# Nanobody mutations against an HTH iclR-type domain-containing protein

Target, from Pseudomonadota: MLEFEPTISQRRRFGLFLLSAYRELRNVYPGGFESFLVATCAAMGNRHTGKPVNVSSIAAMTGIPRPTVIRKLHLLEEIGLASRSETRHGTMVSMSAESWDHVRPHVARLLELETELHTVSEN

Starting nanobody (both chains are numbered sequentially): QVQLQESGGGLVQPGGSLRLSCAASGTISSNRLMGWYRQAPGKERELVASIAGGVYTSYAESVEGRFTISRDNVKNTLYLQMNSLKPEDTAMYYCRDFKTKSWGQGTQVTVSS

The predicted pose of the binder on its target:
């Protein structure tokens, strides 16, 4: 059964991680945090299956309105990490495998923080 | 097509500094993601630093705080300022344009203890 009221420790841990994730990830790509979310969603599909992900699926999964997803994709294309193509299944998005090289240090710092926060909060 | 030419490598003592340059032939958008990789003998090529749009940077943990990537859009040149050099930084350093996936020829950095 989930608690109705999180503890002070739980709220502090969640808040610190959320603020740190935003601060770390808002500057990974042009277009802020939403560009990171769009890129991550597209890369998750490409990386696992090797198949492009359609724009409508990105919008649904991220909660970002489709016109905004398209604008973020334009920014990602300008830096050379994303491509789009029109197919009978809609507008499909592919992310370069090299995008992970750019992202990896930011993710590593957040994973270290997550581990540290859980260790301290266990008290 | 973009061609990349690295320069600025050399032999330096531990604690020293070097500035690497990467000149690009052809037109490269100021927003383009570019980076520096390095490869030590017997090891895989690894990303050292990358930059897009002048401010969207990433650094490998091993160089954070010591290296600074920057770009001069007027000269169409990418830089890597390397300070507090260590023997572990000894490697061939390569410039990369992520969109065209072009590599430069490399410039050797040797930090001798």
């Amino acid at each position: 059964m989930l608690e109705f009221e999180p503890t002070i420790s739980q709220r502090r841990r969640f808040g610190l991680f959320l603020l740190s994730a935003y601060r770390e990830l808002r500057n990974v790509y042009p277009g802020g945090f939403e560009s990171f979310l769009v890129a991550t969603c597209a890369a998750m599909g490409n990386r696992h299956t090797g198949k492009p992900v359609n724009v409508s699926s990105i919008a649904a999964m991220t909660g970002i309105p489709r016109p905004t997803v398209i604008r973020k994709l334009h920014l990602l294309e300008e830096i050379g990490l994303a491509s789009r193509s029109e197919t009978r299944h809609g507008t499909m998005v592919s992310m370069s495998a090299e995008s992970w090289d750019h992202v990896r240090p930011h993710v590593a710092r957040l994973l270290e923080l997550e581990t540290e926060l859980h260790t301290v909060s266990e008290n | 097509q973009v061609q990349l030419q690295e320069s600025g490598g050399g032999l330096v003592q531990p604690g020293g500094s070097l500035r690497l340059s990467c000149a690009a032939s052809g037109t490269i958008s100021s927003n383009r993601l570019m980076g520096w990789y390095r490869q030590a003998p017997g090891k895989e090529r690894e990303l050292v630093a990358s930059i897009a749009g002048g401010v969207y940077t990433s650094y490998a943990e091993s160089v954070e705080g010591r290296f600074t990537i920057s770009r001069d859009n007027v000269k169409n040149t990418l830089y890597l300022q390397m300070n507090s050099l260590k023997p572990e930084d000894t490697a061939m350093y390569y410039c990369r344009d992520f969109k065209t996936k072009s590599w430069g020829q490399g410039t050797q950095v040797t930090v001798s203890s």

All structures and binding outcomes here are computed, not measured.

## Round 1

The binder's F98, in CDR3, packs against target L81 and E98. Is F98M harmful or helpful to the complex with the target?

Neither; it is predicted to be roughly neutral, so the parent sequence stays. Methionine keeps E98 but loses L81, and its flexible chain seems an adequate substitute for the ring.

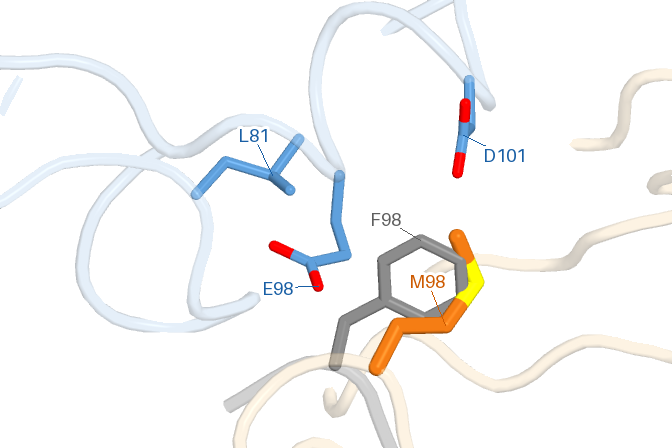
F98M beside target L81, E98 and D101, with the old side chain gray, the new one orange and target residues blue. Throughout, dashed lines are the polar contacts of just the one model drawn; the text goes by what most predictions agree on, which may be fewer bonds.

## Round 2

In CDR2, Y56 lies against the target's N27–P30 loop, while Y59 grazes target P105 and R109. Is Y56F with Y59N harmful or helpful?

Very harmful, apparently: the prediction finds no reliable binding pose. One mutation removes a hydroxyl and the other a whole ring, but this round cannot separate their effects.

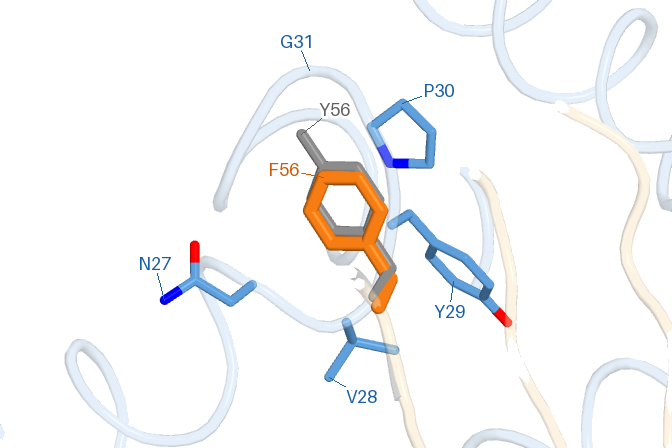
Y56F beside target residues N27 to G31.

## Round 3

Next to Y56 and its loop contacts, the binder's T57 hydrogen-bonds through its backbone to target H106. Would a variant with Y56W and T57H outcompete the parent sequence?

No, it is predicted to lose heavily. No dependable pose emerges; two larger side chains in a row may crowd this part of CDR2.

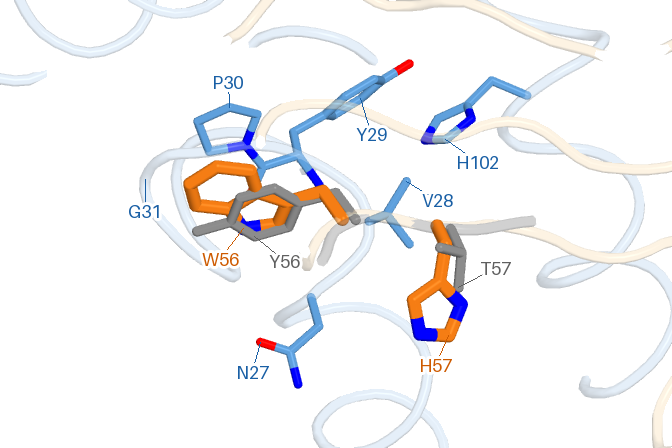
Y56W and T57H near target N27 to G31 and H102.

## Round 4

The binder's F98 still rests on target L81 and E98. Is F98L harmful or helpful to the complex?

Harmful, in the prediction, and the pose becomes uncertain. Leucine is also hydrophobic, but its short, branched shape may fit less well than a ring or a flexible methionine.

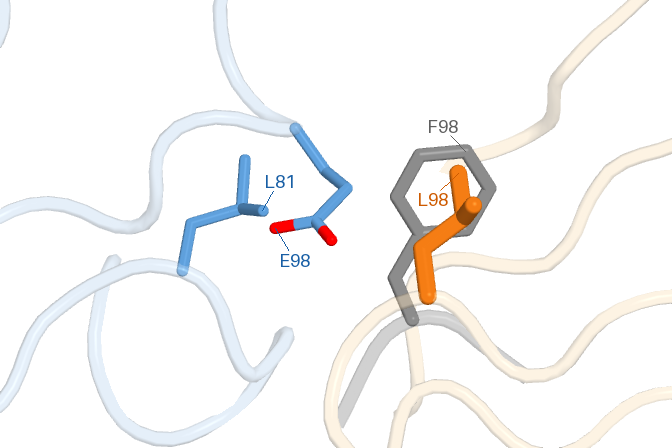
F98L, overlaid on the parent's pose, with target L81 and E98.

## Round 5

S58, in CDR2, packs against target H102 and hydrogen-bonds to its backbone, its side chain and target H106. Is S58E harmful or helpful?

Very harmful, apparently, with no trustworthy pose computed. A long, charged glutamate probably cannot fit where serine's small hydroxyl makes close hydrogen bonds.

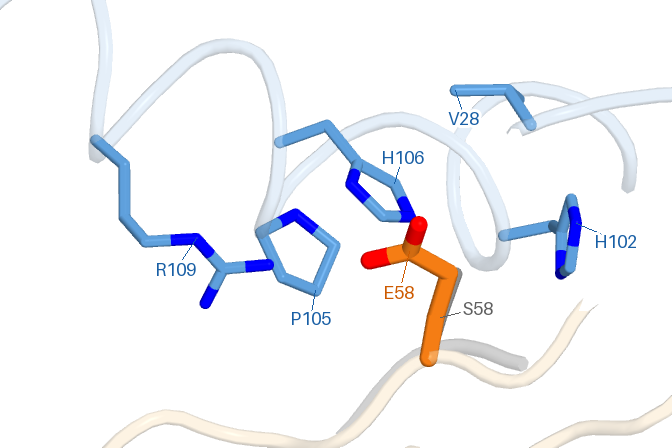
S58E, overlaid on the parent's pose, near target H102, P105, H106 and R109.

## Round 6

R96, in CDR3, forms a salt bridge with target E98. Would the R96K variant outcompete the parent sequence?

Yes, it is predicted to win, and it becomes the new parent. Lysine keeps the positive charge and the salt bridge. Its slimmer tip may fit more easily, though the contacts do not explain the gain.

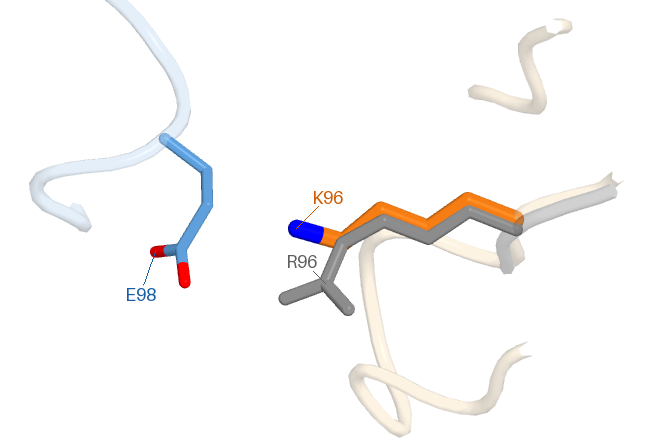
R96K beside target E98.

## Round 7

L33, in CDR1, shares a backbone hydrogen bond with target I79 and packs against I79, L81 and H102. The binder's Y56 covers target N27–P30. Is L33A with Y56F harmful or helpful to the complex?

Helpful, as modelled, and both are carried forward. A33 gives up only H102, while F56 retains the loop contacts. Binder A52 shifts from I79 to H102, K96 now packs against E98, and S58 loses its bond to H106. A smaller residue 33 may let the surfaces settle together, but neither mutation can take sole credit. Since Y56F is tolerated here, suspicion in round 2 falls on Y59N.

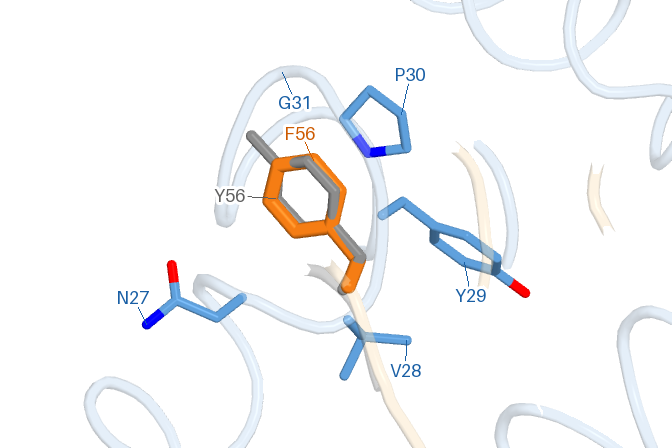
Y56F beside target residues N27 to G31.

## Round 8

G53, in CDR2, only brushes target I79. Is G53P harmful or helpful?

Harmful, apparently, in the model. Proline packs against I79, but binder A33 loses its packing there and A52 loses H102. The rigid ring may distort a loop that suits glycine.

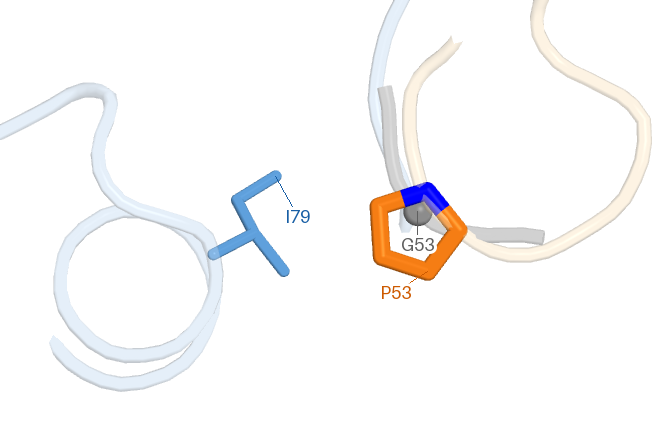
G53P beside target I79.

## Round 9

R32, in CDR1, makes only glancing contact with target I79. Would the R32N variant outcompete the parent sequence?

Yes, it is expected to, and it becomes the parent. Asparagine only skims target E78 and I79, but binder K99 gains a hydrogen bond to the E78 backbone. The benefit may be indirect, with less bulk and positive charge letting that lysine approach.

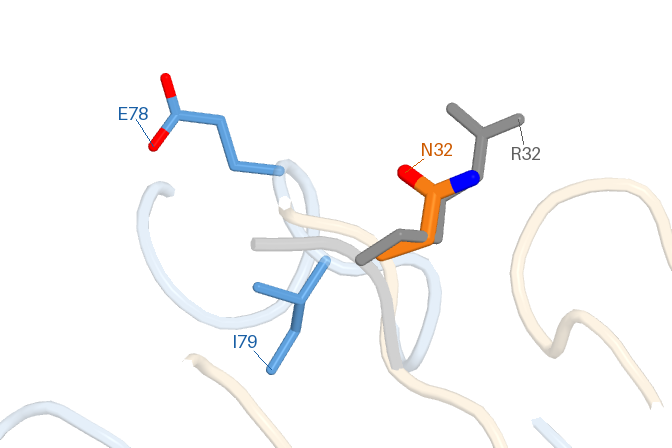
R32N beside target E78 and I79.

## Round 10

The binder's G53 now lightly touches target P30 and I79. Is G53I harmful or helpful to the complex?

Harmful, by the prediction. Isoleucine packs against P30, and binder S58 regains its bond to H106, so the contacts do not account for the loss. A bulky, branched side chain may strain the loop.

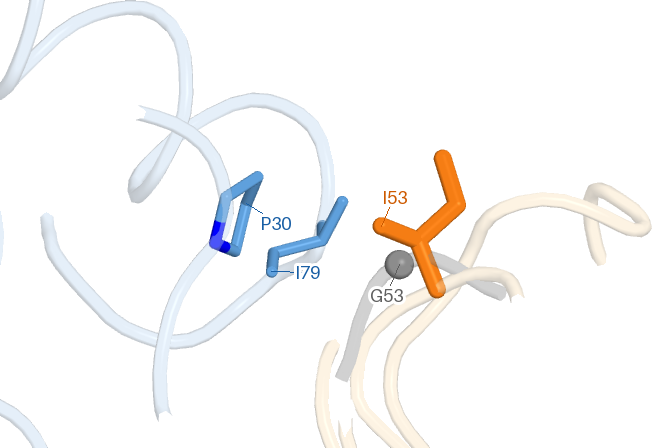
G53I between target P30 and I79.

## Round 11

Binder G53 sits by target P30 and I79, while K101, in CDR3, packs against target E98 and forms a salt bridge with it. Is G53K with K101F harmful or helpful?

Very harmful, apparently; no convincing pose is predicted. Phenylalanine cannot make the salt bridge, and lysine adds bulk where isoleucine fared poorly. Either could be responsible.

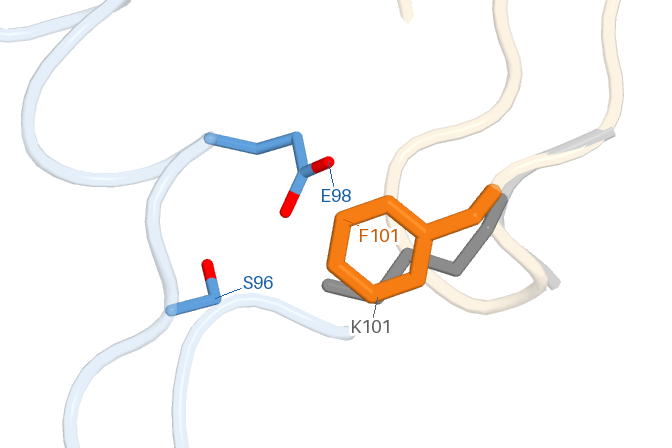
K101F, overlaid on the parent's pose, with target S96 and E98.

## Round 12

In CDR2, S50 hydrogen-bonds to target H102, while S58 packs against that histidine and bonds to its backbone. Would a variant with S50T and S58V outcompete the parent sequence?

No, it is predicted to lose badly. T50 keeps its bond and adds packing, and V58 touches target H102, P105 and H106. But valine has no hydroxyl for the H102 backbone, and binder T57 loses its bond to H106. Extra packing seems a poor exchange for these hydrogen bonds.

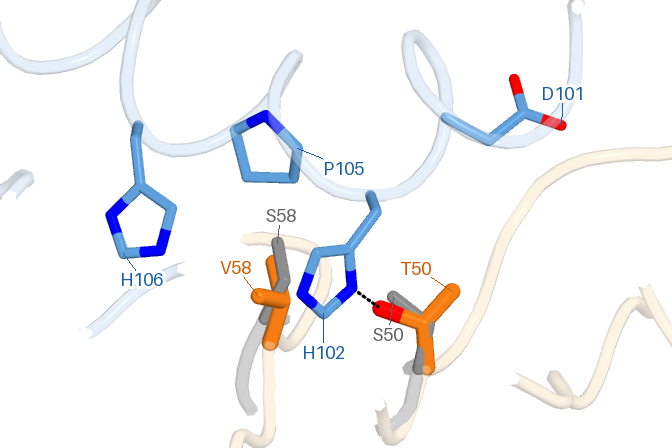
S50T and S58V near target D101, H102, P105 and H106.

## Round 13

Binder S58 bonds to the target's H102 backbone; K99, in CDR3, bonds to the target's E78 backbone and packs against G80. Is S58Y with K99H harmful or helpful to the complex?

Strongly harmful, as computed, leaving no credible pose. Tyrosine is probably too large for serine's place, and histidine may lack lysine's reach, though their effects are not separated.

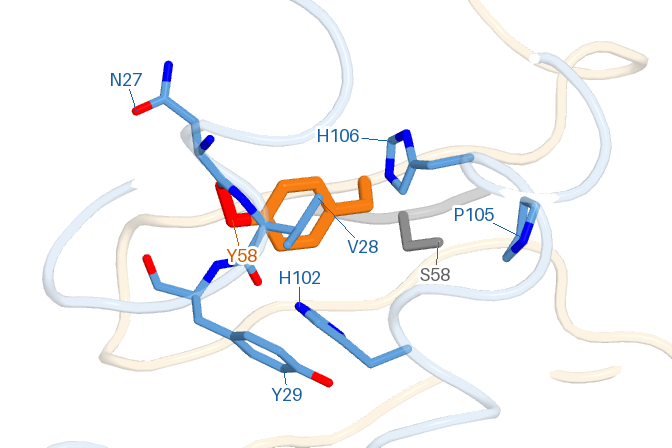
S58Y near target N27 to Y29, H102, P105 and H106.

## Round 14

Binder T57 and S58 hydrogen-bond to target H106 and H102, respectively. Is T57H with S58Q harmful or helpful?

Very harmful, apparently, in the model. Q58 packs against both histidines and H57 grazes H106, but both hydrogen bonds disappear. Polarity alone seems insufficient; size probably matters too.

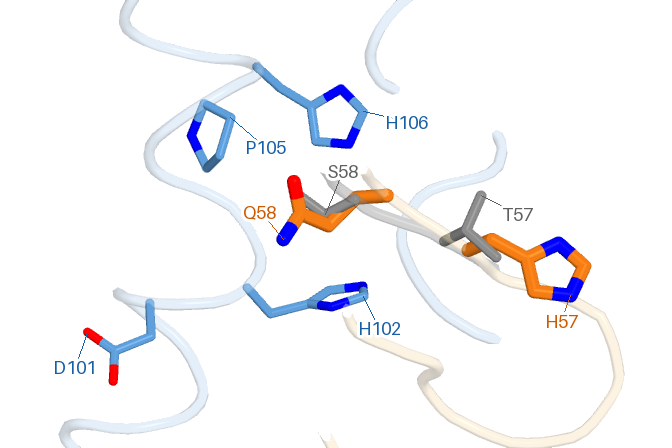
T57H and S58Q near target D101, H102, P105 and H106.

## Round 15

The binder's Y59 has only slight contact with target P105 and R109. Would the Y59W variant outcompete the parent sequence?

Plausibly not; they are predicted to be evenly matched, and the parent stays. Tryptophan makes the same light contacts, while framework E64 loses its salt bridge to R109. Either ring seems acceptable, and that bridge may be dispensable.

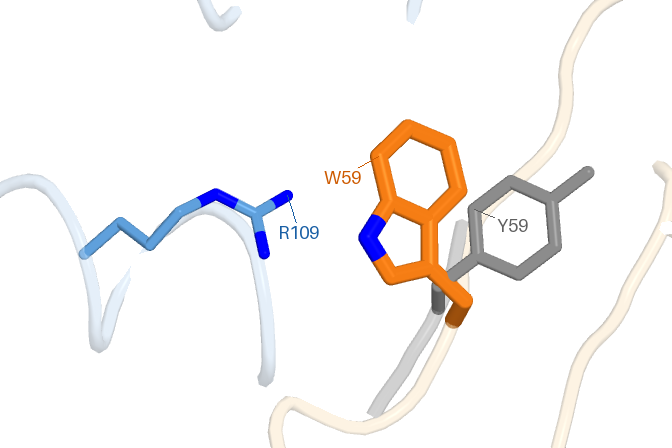
Y59W beside target R109.

## Round 16

Binder G53 still grazes target P30 and I79. Is G53A harmful or helpful to the complex?

Neither; the predicted effect is roughly neutral, and glycine is retained. Alanine packs against P30, and binder K99 adds packing on E78. The position seems to accept a methyl group, though not proline or isoleucine.

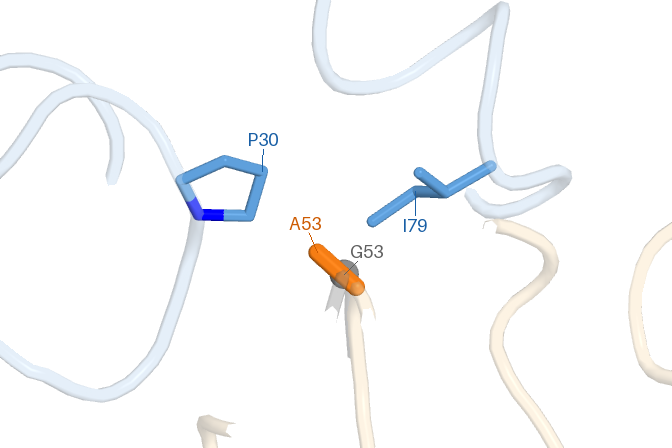
G53A between target P30 and I79.

## Round 17

Binder S58 bonds to the target's H102 backbone, and binder K101 packs and pairs its charge with target E98. Is S58V with K101R harmful or helpful?

Harmful, apparently, as modelled. R101 keeps the salt bridge but not the packing. V58 again touches H102, P105 and H106, while the hydrogen bonds from binder positions 57 and 58 vanish. The echo of round 12 points to valine, without isolating it.

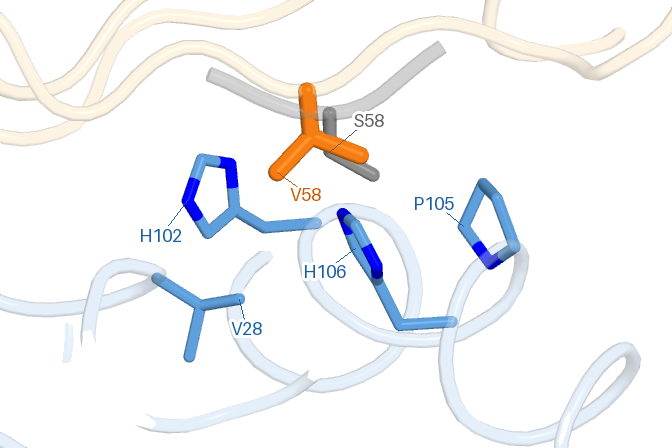
S58V near target V28, H102, P105 and H106.

## Round 18

The binder's F98 lies against target L81 and E98. Would the F98Y variant outcompete the parent sequence?

Plausibly not; the prediction puts them about level, so F98 remains. Tyrosine keeps both contacts, and its hydroxyl seems to add little.

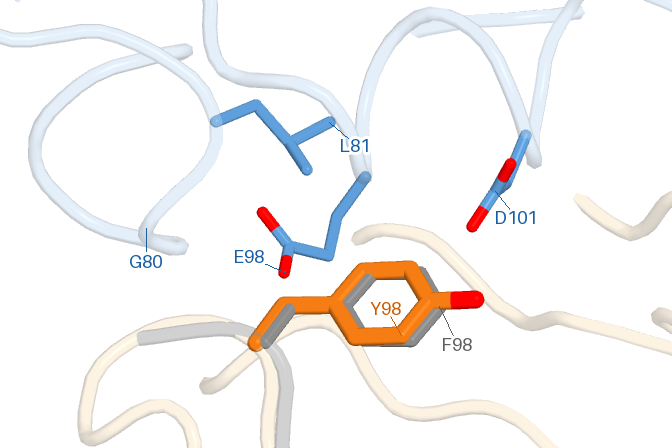
F98Y near target G80, L81, E98 and D101.

## Round 19

Binder A33 bonds backbone to backbone with target I79 and packs against I79 and L81, while T57 bonds to target H106. Is A33V with T57A harmful or helpful to the complex?

Very harmful, according to the prediction. V33 keeps alanine's contacts, but A57 loses the H106 bond and binder K99 loses its bond to E78, although S58 regains H106. Threonine's bond comes from its backbone, so either mutation may act by shifting the loops.

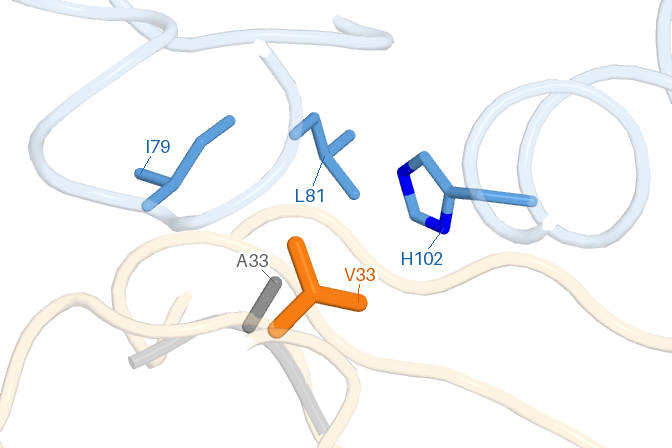
A33V near target I79, L81 and H102.

## What the predictions favor

The best design is the round 9 sequence, carrying R32N, L33A, Y56F and R96K. It is predicted to bind far better than the start, with a confidently modelled interface.

Final sequence: QVQLQESGGGLVQPGGSLRLSCAASGTISSNNAMGWYRQAPGKERELVASIAGGVFTSYAESVEGRFTISRDNVKNTLYLQMNSLKPEDTAMYYCKDFKTKSWGQGTQVTVSS

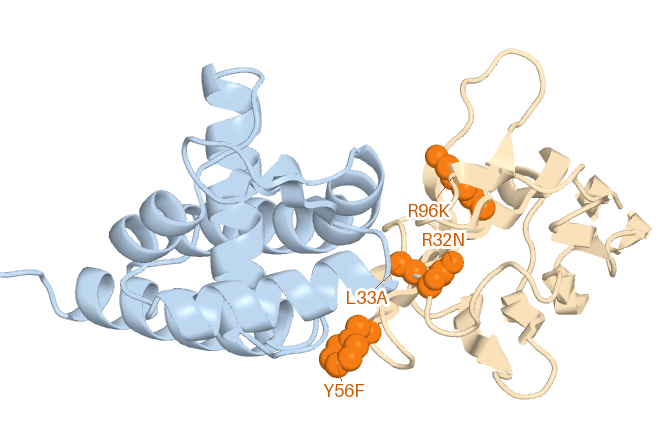
The final complex, with the target pale blue, the binder pale orange and side chains that differ from the start as orange spheres.

At the target's H102 and H106, the predictions favor small, polar CDR2 residues: S50, T57 and especially S58. Every variant replacing 57 or 58 fares worse, though most carry a second mutation. Nearby, framework Y37 and L47 meet target D101.

Target E98 appears to want positive partners, with lysines at binder positions 96 and 101. Phenylalanine, tyrosine or methionine suits binder position 98, beside E98 and L81, while leucine does less well.

Along target E78–L81, the favored binder residues are N32 in place of arginine, a small A33 with its backbone bond to I79, and K99 reaching the E78 backbone. The target's N27–P30 loop accepts phenylalanine or tyrosine at binder position 56, and position 59 is best left aromatic.

The predictions argue against proline or bulk at binder position 53, and against giving up the hydrogen bonds at 57 and 58 for more packing.